# Recognition of an IS110 family transposase by a nanobody

The target is an IS110 family transposase from Actinomycetes, or possibly one domain of it. The site is a largely hydrophobic stretch of β-strands, flanked by helices and loops that carry polar and charged side chains. The binder is a 119-residue nanobody. All structures and outcomes described here come from computation, and none has been measured.

Target sequence: MGQVIIGMDPHKRSATIEIINDREKIFAQGRFDTDHAGYQTMLKLGRQHKDRIWAVEGCIGIGKHIAQRLVADGEIVVDVPAKLSARARVFDTGQGRKTDPVDAHHVAVAALCSKGCGRLPSTM

Starting nanobody: QVQLQESGGGLVQSGGSLRLSCAASRNISDFNQMGWYRQAPGNQRELVASILSRGNTYYVDSVKGRFTISRDIAENTVYLQMNSLNPEDTAVYYCKGIIVEGLKVSEYWGKGTQVTVSS

Co-folded model of the target and the binder:
């Protein structure tokens, strides 16, 4: 099992995750309540991959609480600003669709391409 | 090569305060996550506090309200202000930095600084 990024698109009482590798192969995806049971389920799914990084949208906003829980549990968390994931969504789809699995995918891709991969326009 | 160097440890009476410093050899804004860990004799190294790339912080329950993690980007230094210390806080304190580049994770540790809290 190679390295994965776990893209997370958090909402008020739930979060959508998608687990991908560097070739964007999808190993898992789902939407979970962020109560104790839902969080534990997401954590268990992520921990099926020994080498993993959680890419969480908006760690200073909507994702703050779940990012703090992940950090407390010893997980590596990367903050993905909503601007960056939105750019990945528009570039990949041409539209800002609201389907939760697609949003989590673009969070993961934004984190994967933080060093300017060919899928995102160079803006810096 | 990234280097992290802790300072500020020492012996302090219960109820006292200490401020730990972790000086980095590169811009601390390059780290996705920095934090403080501690290890008492016979125990596993445990997280104490973390600060993420945009300044958001996290603390374990046992130190909430007593410890404050902060950083000074201009000085390339991360701090841990430790107030209301008790003997259970006695440990070697380590600074950790994590740089994430796509899927590549690089972890860096300081050498540690001893904190001893007497009753």
């Amino acid at each position: 099992m190679g390295q994965v990024i776990i893209g997370m698109d958090p909402h008020k009482r739930s979060a959508t995750i998608e687990i991908i590798n560097d070739r964007e192969k999808i190993f898992a995806q789902g939407r979970f309540d962020t109560d104790h049971a839902g969080y534990q389920t997401m954590l268990k799914l992520g921990r099926q991959h020994k080498d993993r990084i959680w890419a969480v949208e908006g760690c200073i906003g909507i994702g703050k609480h779940i990012a703090q829980r992940l950090v407390a549990d010893g997980e590596i968390v990367v903050d993905v600003p909503a601007k960056l994931s939105a750019r990945a969504r528009v570039f990949d789809t041409g539209q800002g669709r609201k389907t939760d699995p697609v949003d989590a995918h673009h969070v993961a891709v934004a984190a994967l391409c933080s060093k300017g991969c060919g899928r995102l326009p160079s803006t810096m | 090569q990234v280097q992290l160097q802790e300072s500020g440890g020492g012996l302090v009476q219960s109820g006292g305060s200490l401020r730990l410093s972790c000086a980095a050899s590169r811009n601390i804004s390059d780290f996705n996550q920095m934090g403080w860990y501690r290890q008492a004799p016979g125990n596993q190294r445990e997280l104490v506090a973390s600060i993420l790339s945009r300044g958001n912080t996290y603390y374990v329950d046992s130190v909430k309200g007593r410890f404050t993690i902060s950083r000074d980007i201009a000085e390339n230094t991360v701090y841990l202000q430790m107030n209301s210390l008790n003997p259970e806080d006695t440990a070697v304190y380590y600074c950790k930095g994590i740089i994430v580049e796509g899927l590549k994770v690089s972890e860096y540790w300081g050498k540690g600084t001893q904190v001893t809290v007497s009753s």

Numbering is sequential along each chain and follows no antibody scheme. At the start, the nanobody's CDR2 loop lies against the target's helix bearing Gln68 and Val71, and its Arg54 forms a salt bridge with target Asp79. CDR3 covers the strand residues Ile5, Ile53 and Val78 of the target. Each mutant carries one substitution in the template, the best design up to that point.

## The CDR1 and CDR2 contacts

Asp30Tyr, in CDR1, scores above the starting design and becomes the template. The aspartate has no steady partner, whereas the tyrosine packs against target Lys115 and hydrogen-bonds to it through its own backbone. The binder's Asn32 and Val100 also gain hydrogen bonds to that lysine, and Asn32 settles against target Val78, while binder Leu47 and Asn56 lose some packing. An aromatic ring suits the long aliphatic stem of a lysine and may help seat the surrounding loops.

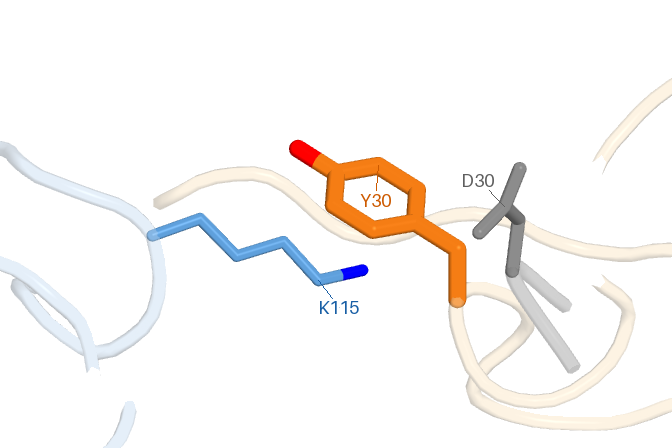
Asp30Tyr beside target Lys115, with the old side chain in gray, the new one in orange and target residues in blue. Only one of the repeated predictions is pictured each time, with dashes for its possible hydrogen bonds; some don't hold up in repeat predictions, and the text doesn't count them.

Thr57Lys, in CDR2, scores above the template and is carried forward. Both residues bond to target Gln68 through their backbone, so the new side chain offers no direct explanation. The benefit may lie in small shifts nearby: binder Leu52 now packs on target Val77, and binder Asn56 bonds to the backbone of target Lys64.

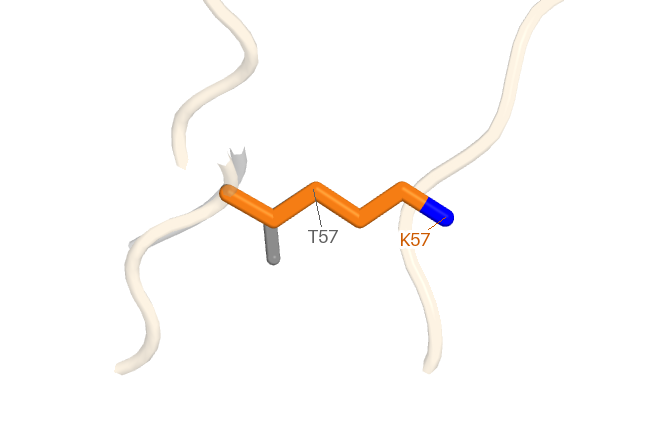
Thr57Lys, with no target residue near enough to be drawn.

Tyr30Gly scores far below the template. Glycine keeps neither the packing nor the backbone bond to target Lys115. Binder Asn32 also loses its bond to the lysine, and Leu52 leaves target Cys59 and Val77. The ring thus appears to support contacts beyond its own.

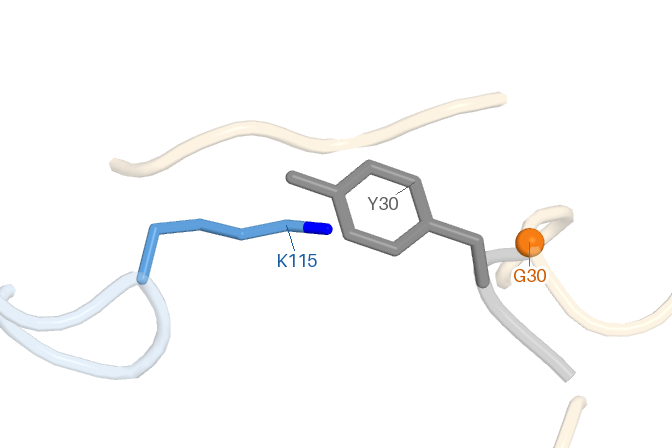
Tyr30Gly next to target Lys115.

With Asn56Gln, in CDR2, the mutant scores well below the template. The asparagine packs on target Cys59 and hydrogen-bonds to Gln68 and to the backbones of Cys59 and Lys64. Glutamine, longer by a methylene, trades those bonds for one to target Asp79 and packs on Cys59 and Ile60. That reach may displace the loop, since binder Leu52 and Tyr58 lose their packing on target Val77 and Val71, respectively.

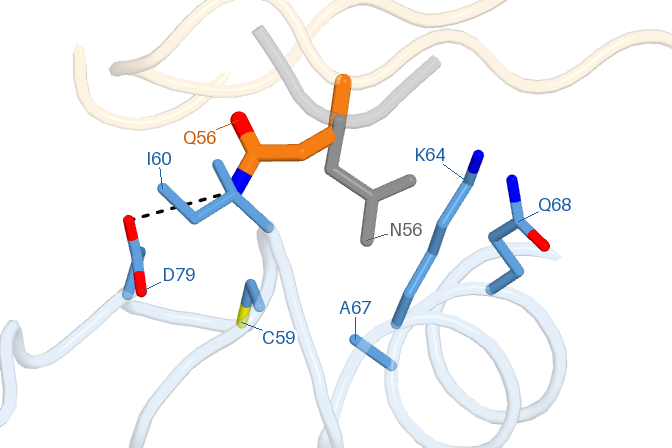
Asn56Gln among target Cys59, Ile60, Lys64, Ala67, Gln68 and Asp79.

Asn56Arg also scores far below the template. Arginine packs on target Cys59 and Lys64 but makes none of the asparagine's hydrogen bonds, and binder Leu52 again leaves target Val77. Its positive charge lies close to that of Lys64, so repulsion probably contributes.

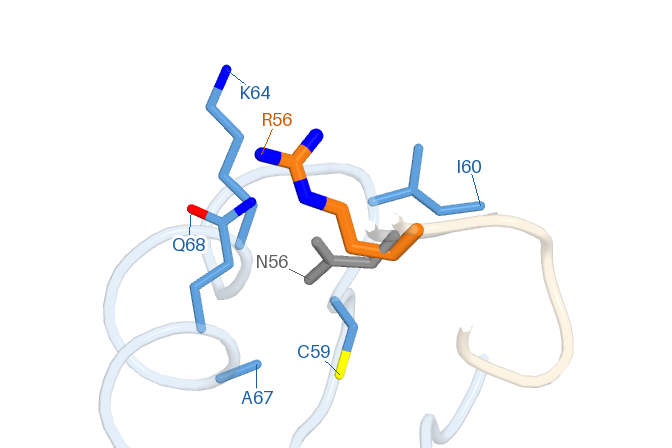
Asn56Arg with target Cys59, Ile60, Lys64, Ala67 and Gln68.

## Around target Lys115 and Asp79

Glu101Asp, in CDR3, scores a long way below the template. The glutamate only grazes target Lys115, while the shorter aspartate packs against it. However, binder Tyr30 and Asn32 lose their hydrogen bonds to that lysine, and Leu52 comes off target Cys59. The closer acid may draw the lysine away from CDR1.

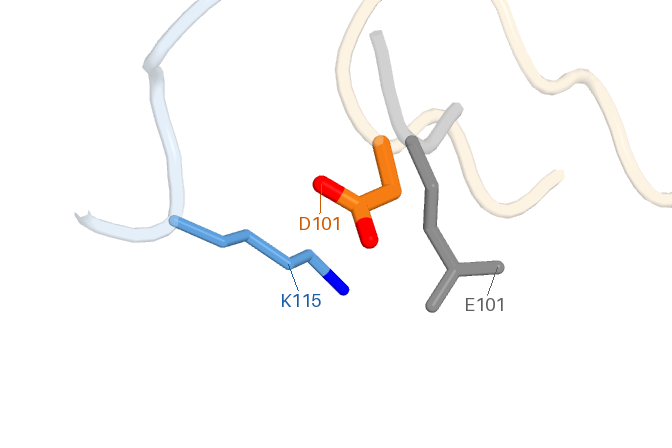
Glu101Asp beside target Lys115.

Tyr30Ala scores far below the template. Like glycine, alanine finds no lasting contact with target Lys115, and the binder's Asn32 bond and Leu52 packing disappear, although Asn56 picks up target Ile60. Since a methyl group does not rescue the position, the missing ring is a likelier cause than the flexibility of glycine.

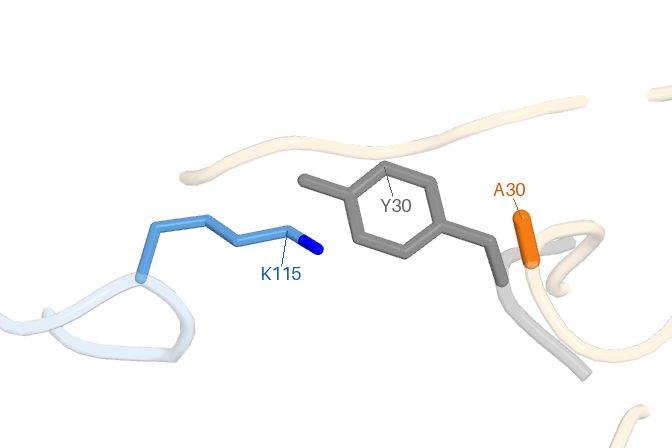
Tyr30Ala next to target Lys115.

The CDR2 mutant Ser53Asn likewise scores well below the template. Both side chains merely brush target Asp79, so local contacts do not explain the drop. The visible change is in CDR1, where Tyr30 and Asn32 release target Lys115, perhaps because the larger amide disturbs how the loops fit together.

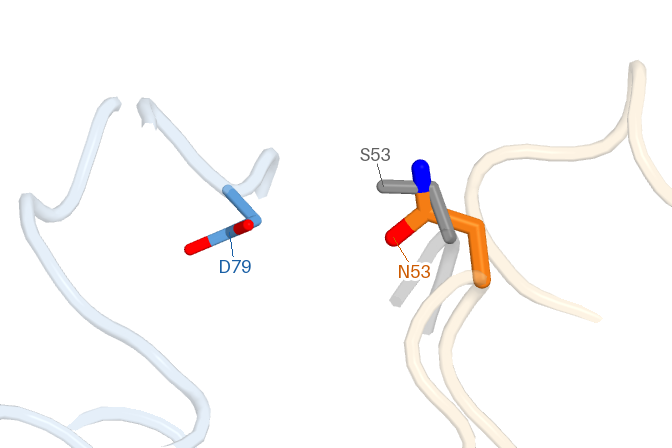
Ser53Asn near target Asp79.

## The helix face and the CDR3 loop

Asn56Gly scores about level with the template, which is retained. Glycine gives up the asparagine's hydrogen bonds and only skims target Ile60, and binder Leu52 loses target Val77. Those bonds may be worth little once the cost of stripping water from an amide is paid. An empty space is evidently tolerated better here than a long polar side chain.

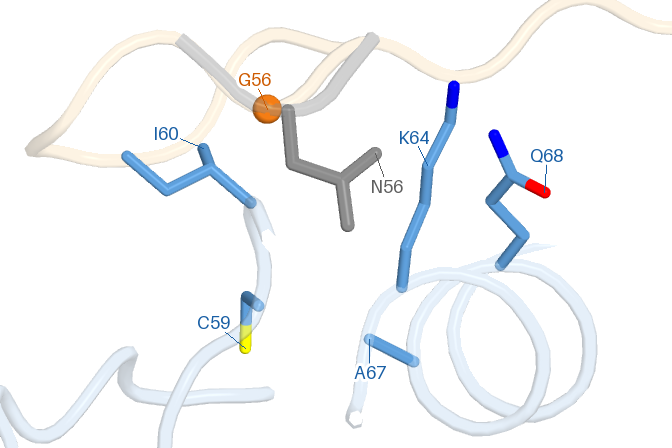
Asn56Gly with target Cys59, Ile60, Lys64, Ala67 and Gln68.

Glu107Asn, in CDR3, scores far below the template. The glutamate has only a glancing contact with target Ile76, and the asparagine has no steady one. Across the interface, binder Leu52 leaves target Val77, while Asn56 loses its packing on target Cys59 and its bond to Lys64. The contacts do not show why so peripheral a change spreads so far.

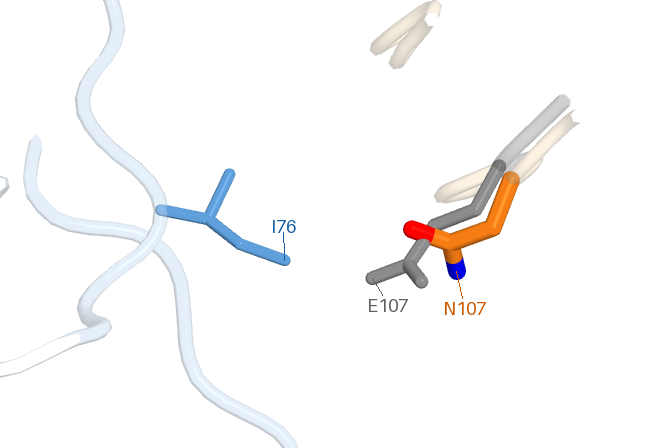
Glu107Asn near target Ile76.

Gly102Thr, also in CDR3, scores far below the template, and the model no longer places the binder with confidence. The glycine lies lightly against target Ile5, Ile53, Ala111 and Leu112. A branched side chain may not fit there, or the loop may need a backbone turn that glycine adopts easily. Without a reliable structure, both ideas remain conjecture.

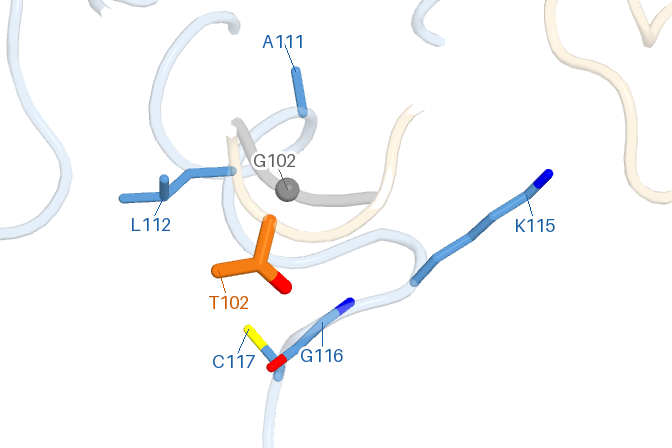
Gly102Thr with target Ala111, Leu112, Lys115, Gly116 and Cys117.

Asn56Leu scores above the template and takes its place. In exchange for the asparagine's hydrogen bonds, leucine packs on target Cys59, Lys64, Ala67 and Gln68. It resembles asparagine in shape but is nonpolar, which suits a cysteine, an alanine and the aliphatic stems of the other two residues. The series suggests that compact hydrophobic filling helps here, hydrogen bonds are dispensable, and long polar side chains do harm.

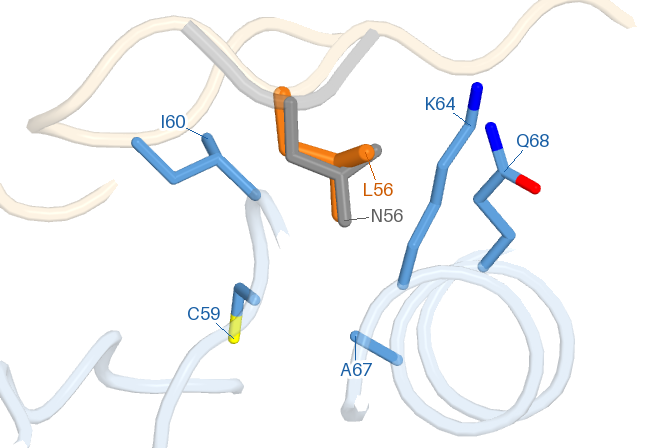
Asn56Leu against target Cys59, Ile60, Lys64, Ala67 and Gln68.

## The strand surface and its borders

Gln33Arg, in CDR1, scores well below the new template. The glutamine sits loosely by target Val71, Glu75, Ile76 and Val77, and arginine reaches out to bond with the backbone of Glu75. Meanwhile binder Tyr30 and Asn32 lose contacts with target Lys115, and Leu52 loses target Cys59. A long charged group probably fits poorly against this mostly nonpolar patch.

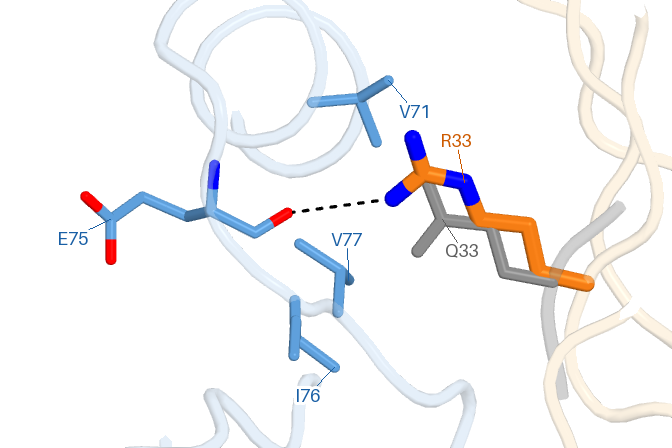
Gln33Arg with target Val71, Glu75, Ile76 and Val77.

Leu52Val, in CDR2, scores below the template. Leucine packs on target Cys59 and Val77, whereas valine makes only faint contact with Val71, Val77 and Asp79. Binder Gln33 gains a bond to the backbone of target Val77, but Arg54 loses its packing on target Asp79. Valine seems too short to fill the space.

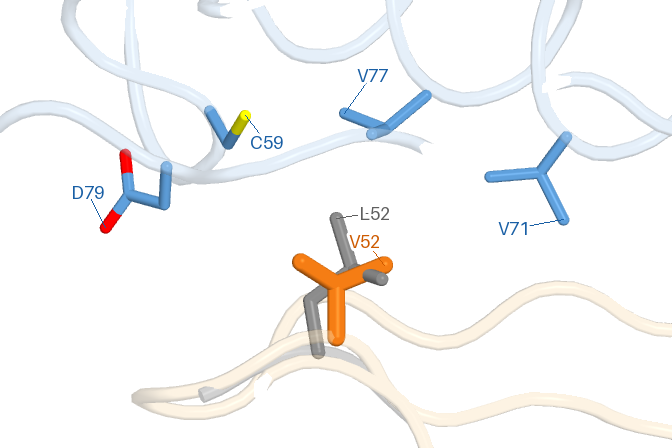
Leu52Val with target Cys59, Val71, Val77 and Asp79.

The CDR1 mutant Asn32Pro also scores below the template. Proline preserves the packing on target Val78 but cannot reproduce the hydrogen bond to Lys115. Binder Tyr30 loses its bond to the lysine too, and Val100 comes off target Val78. New contacts from binder Gln33 to target Val77 and from Leu103 to target Asn21 apparently do not compensate.

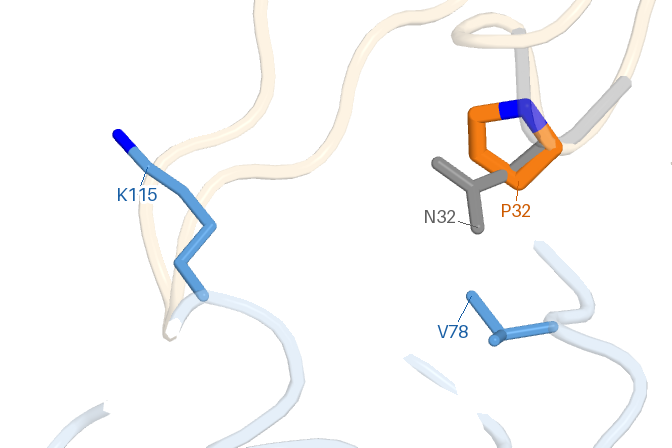
Asn32Pro beside target Val78 and Lys115.

Val100Tyr, in CDR3, scores far below the template. Tyrosine still packs on target Ile53 and Val78, but the backbone bond to Lys115 is gone. Binder Tyr30 and Asn32 also lose contacts with the lysine, and Leu56 leaves target Ala67, though Leu47 regains target Val71. The ring may be too bulky to let the binder sit flush.

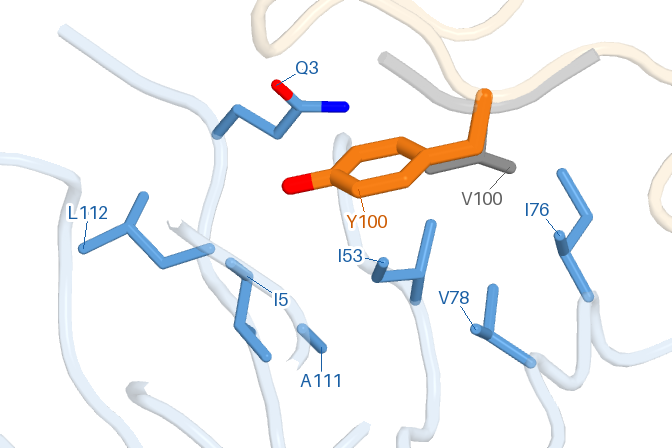
Val100Tyr with target Gln3, Ile5, Ile53, Ile76, Val78, Ala111 and Leu112.

With Ser50Trp, in CDR2, the mutant scores below the template. The serine scarcely reaches target Val71, and tryptophan packs against it. In return, binder Leu52, Arg54 and Leu56 lose packing on target Val77, Asp79 and Ala67, respectively. The indole probably acts as a wedge that lifts its neighbors.

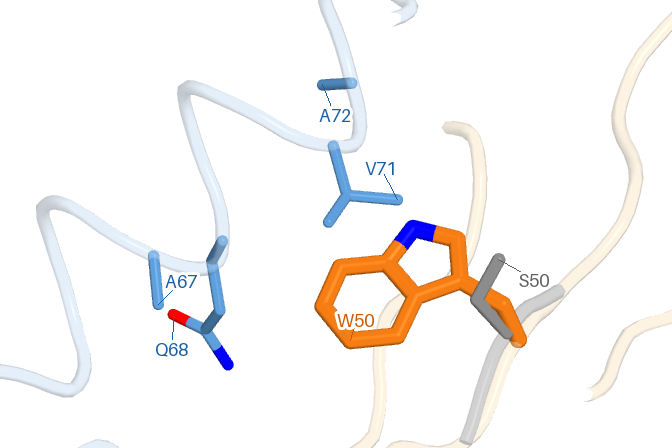
Ser50Trp with target Ala67, Gln68, Val71 and Ala72.

## The interface as a whole

The best design combines Asp30Tyr, Thr57Lys and Asn56Leu. It scores far above the starting nanobody, and its interface is predicted with confidence.

Final nanobody: QVQLQESGGGLVQSGGSLRLSCAASRNISYFNQMGWYRQAPGNQRELVASILSRGLKYYVDSVKGRFTISRDIAENTVYLQMNSLNPEDTAVYYCKGIIVEGLKVSEYWGKGTQVTVSS

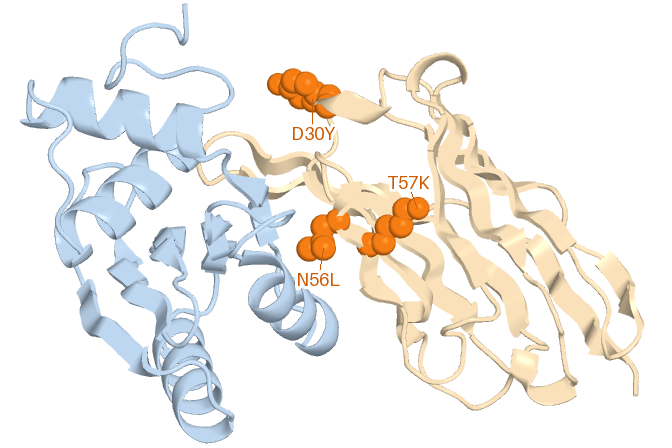
The final complex, with the target in pale blue, the binder in pale orange and the side chains that differ from the start as orange spheres.

The predictions favor a binder that surrounds target Lys115, with an aromatic ring at position 30 and hydrogen bonds from Asn32 and the backbones of residues 30 and 100. In CDR2 they favor leucine at 52 and 56, filling the surface around target Cys59, Ala67 and Val77, and lysine over threonine at 57 for reasons that seem indirect. In CDR3, a compact valine at 100 suits target Ile53 and Val78.

Other modelled contacts are never tested by substitution. Binder Arg54 pairs with target Asp79, Tyr58 lies on the helix, and the aliphatic Ile98, Leu103 and Val105 cover the strands and their edges.

The predictions disfavor small residues at binder position 30, valine at 52, proline at 32, long polar or positive side chains at 33 and 56, and added bulk at 50, 53, 100 and 102. The glutamates at 101 and 107 are best kept despite their slight contact. Against this target, a new contact tends to pay only when it leaves the grip on Lys115 and the CDR2 packing intact.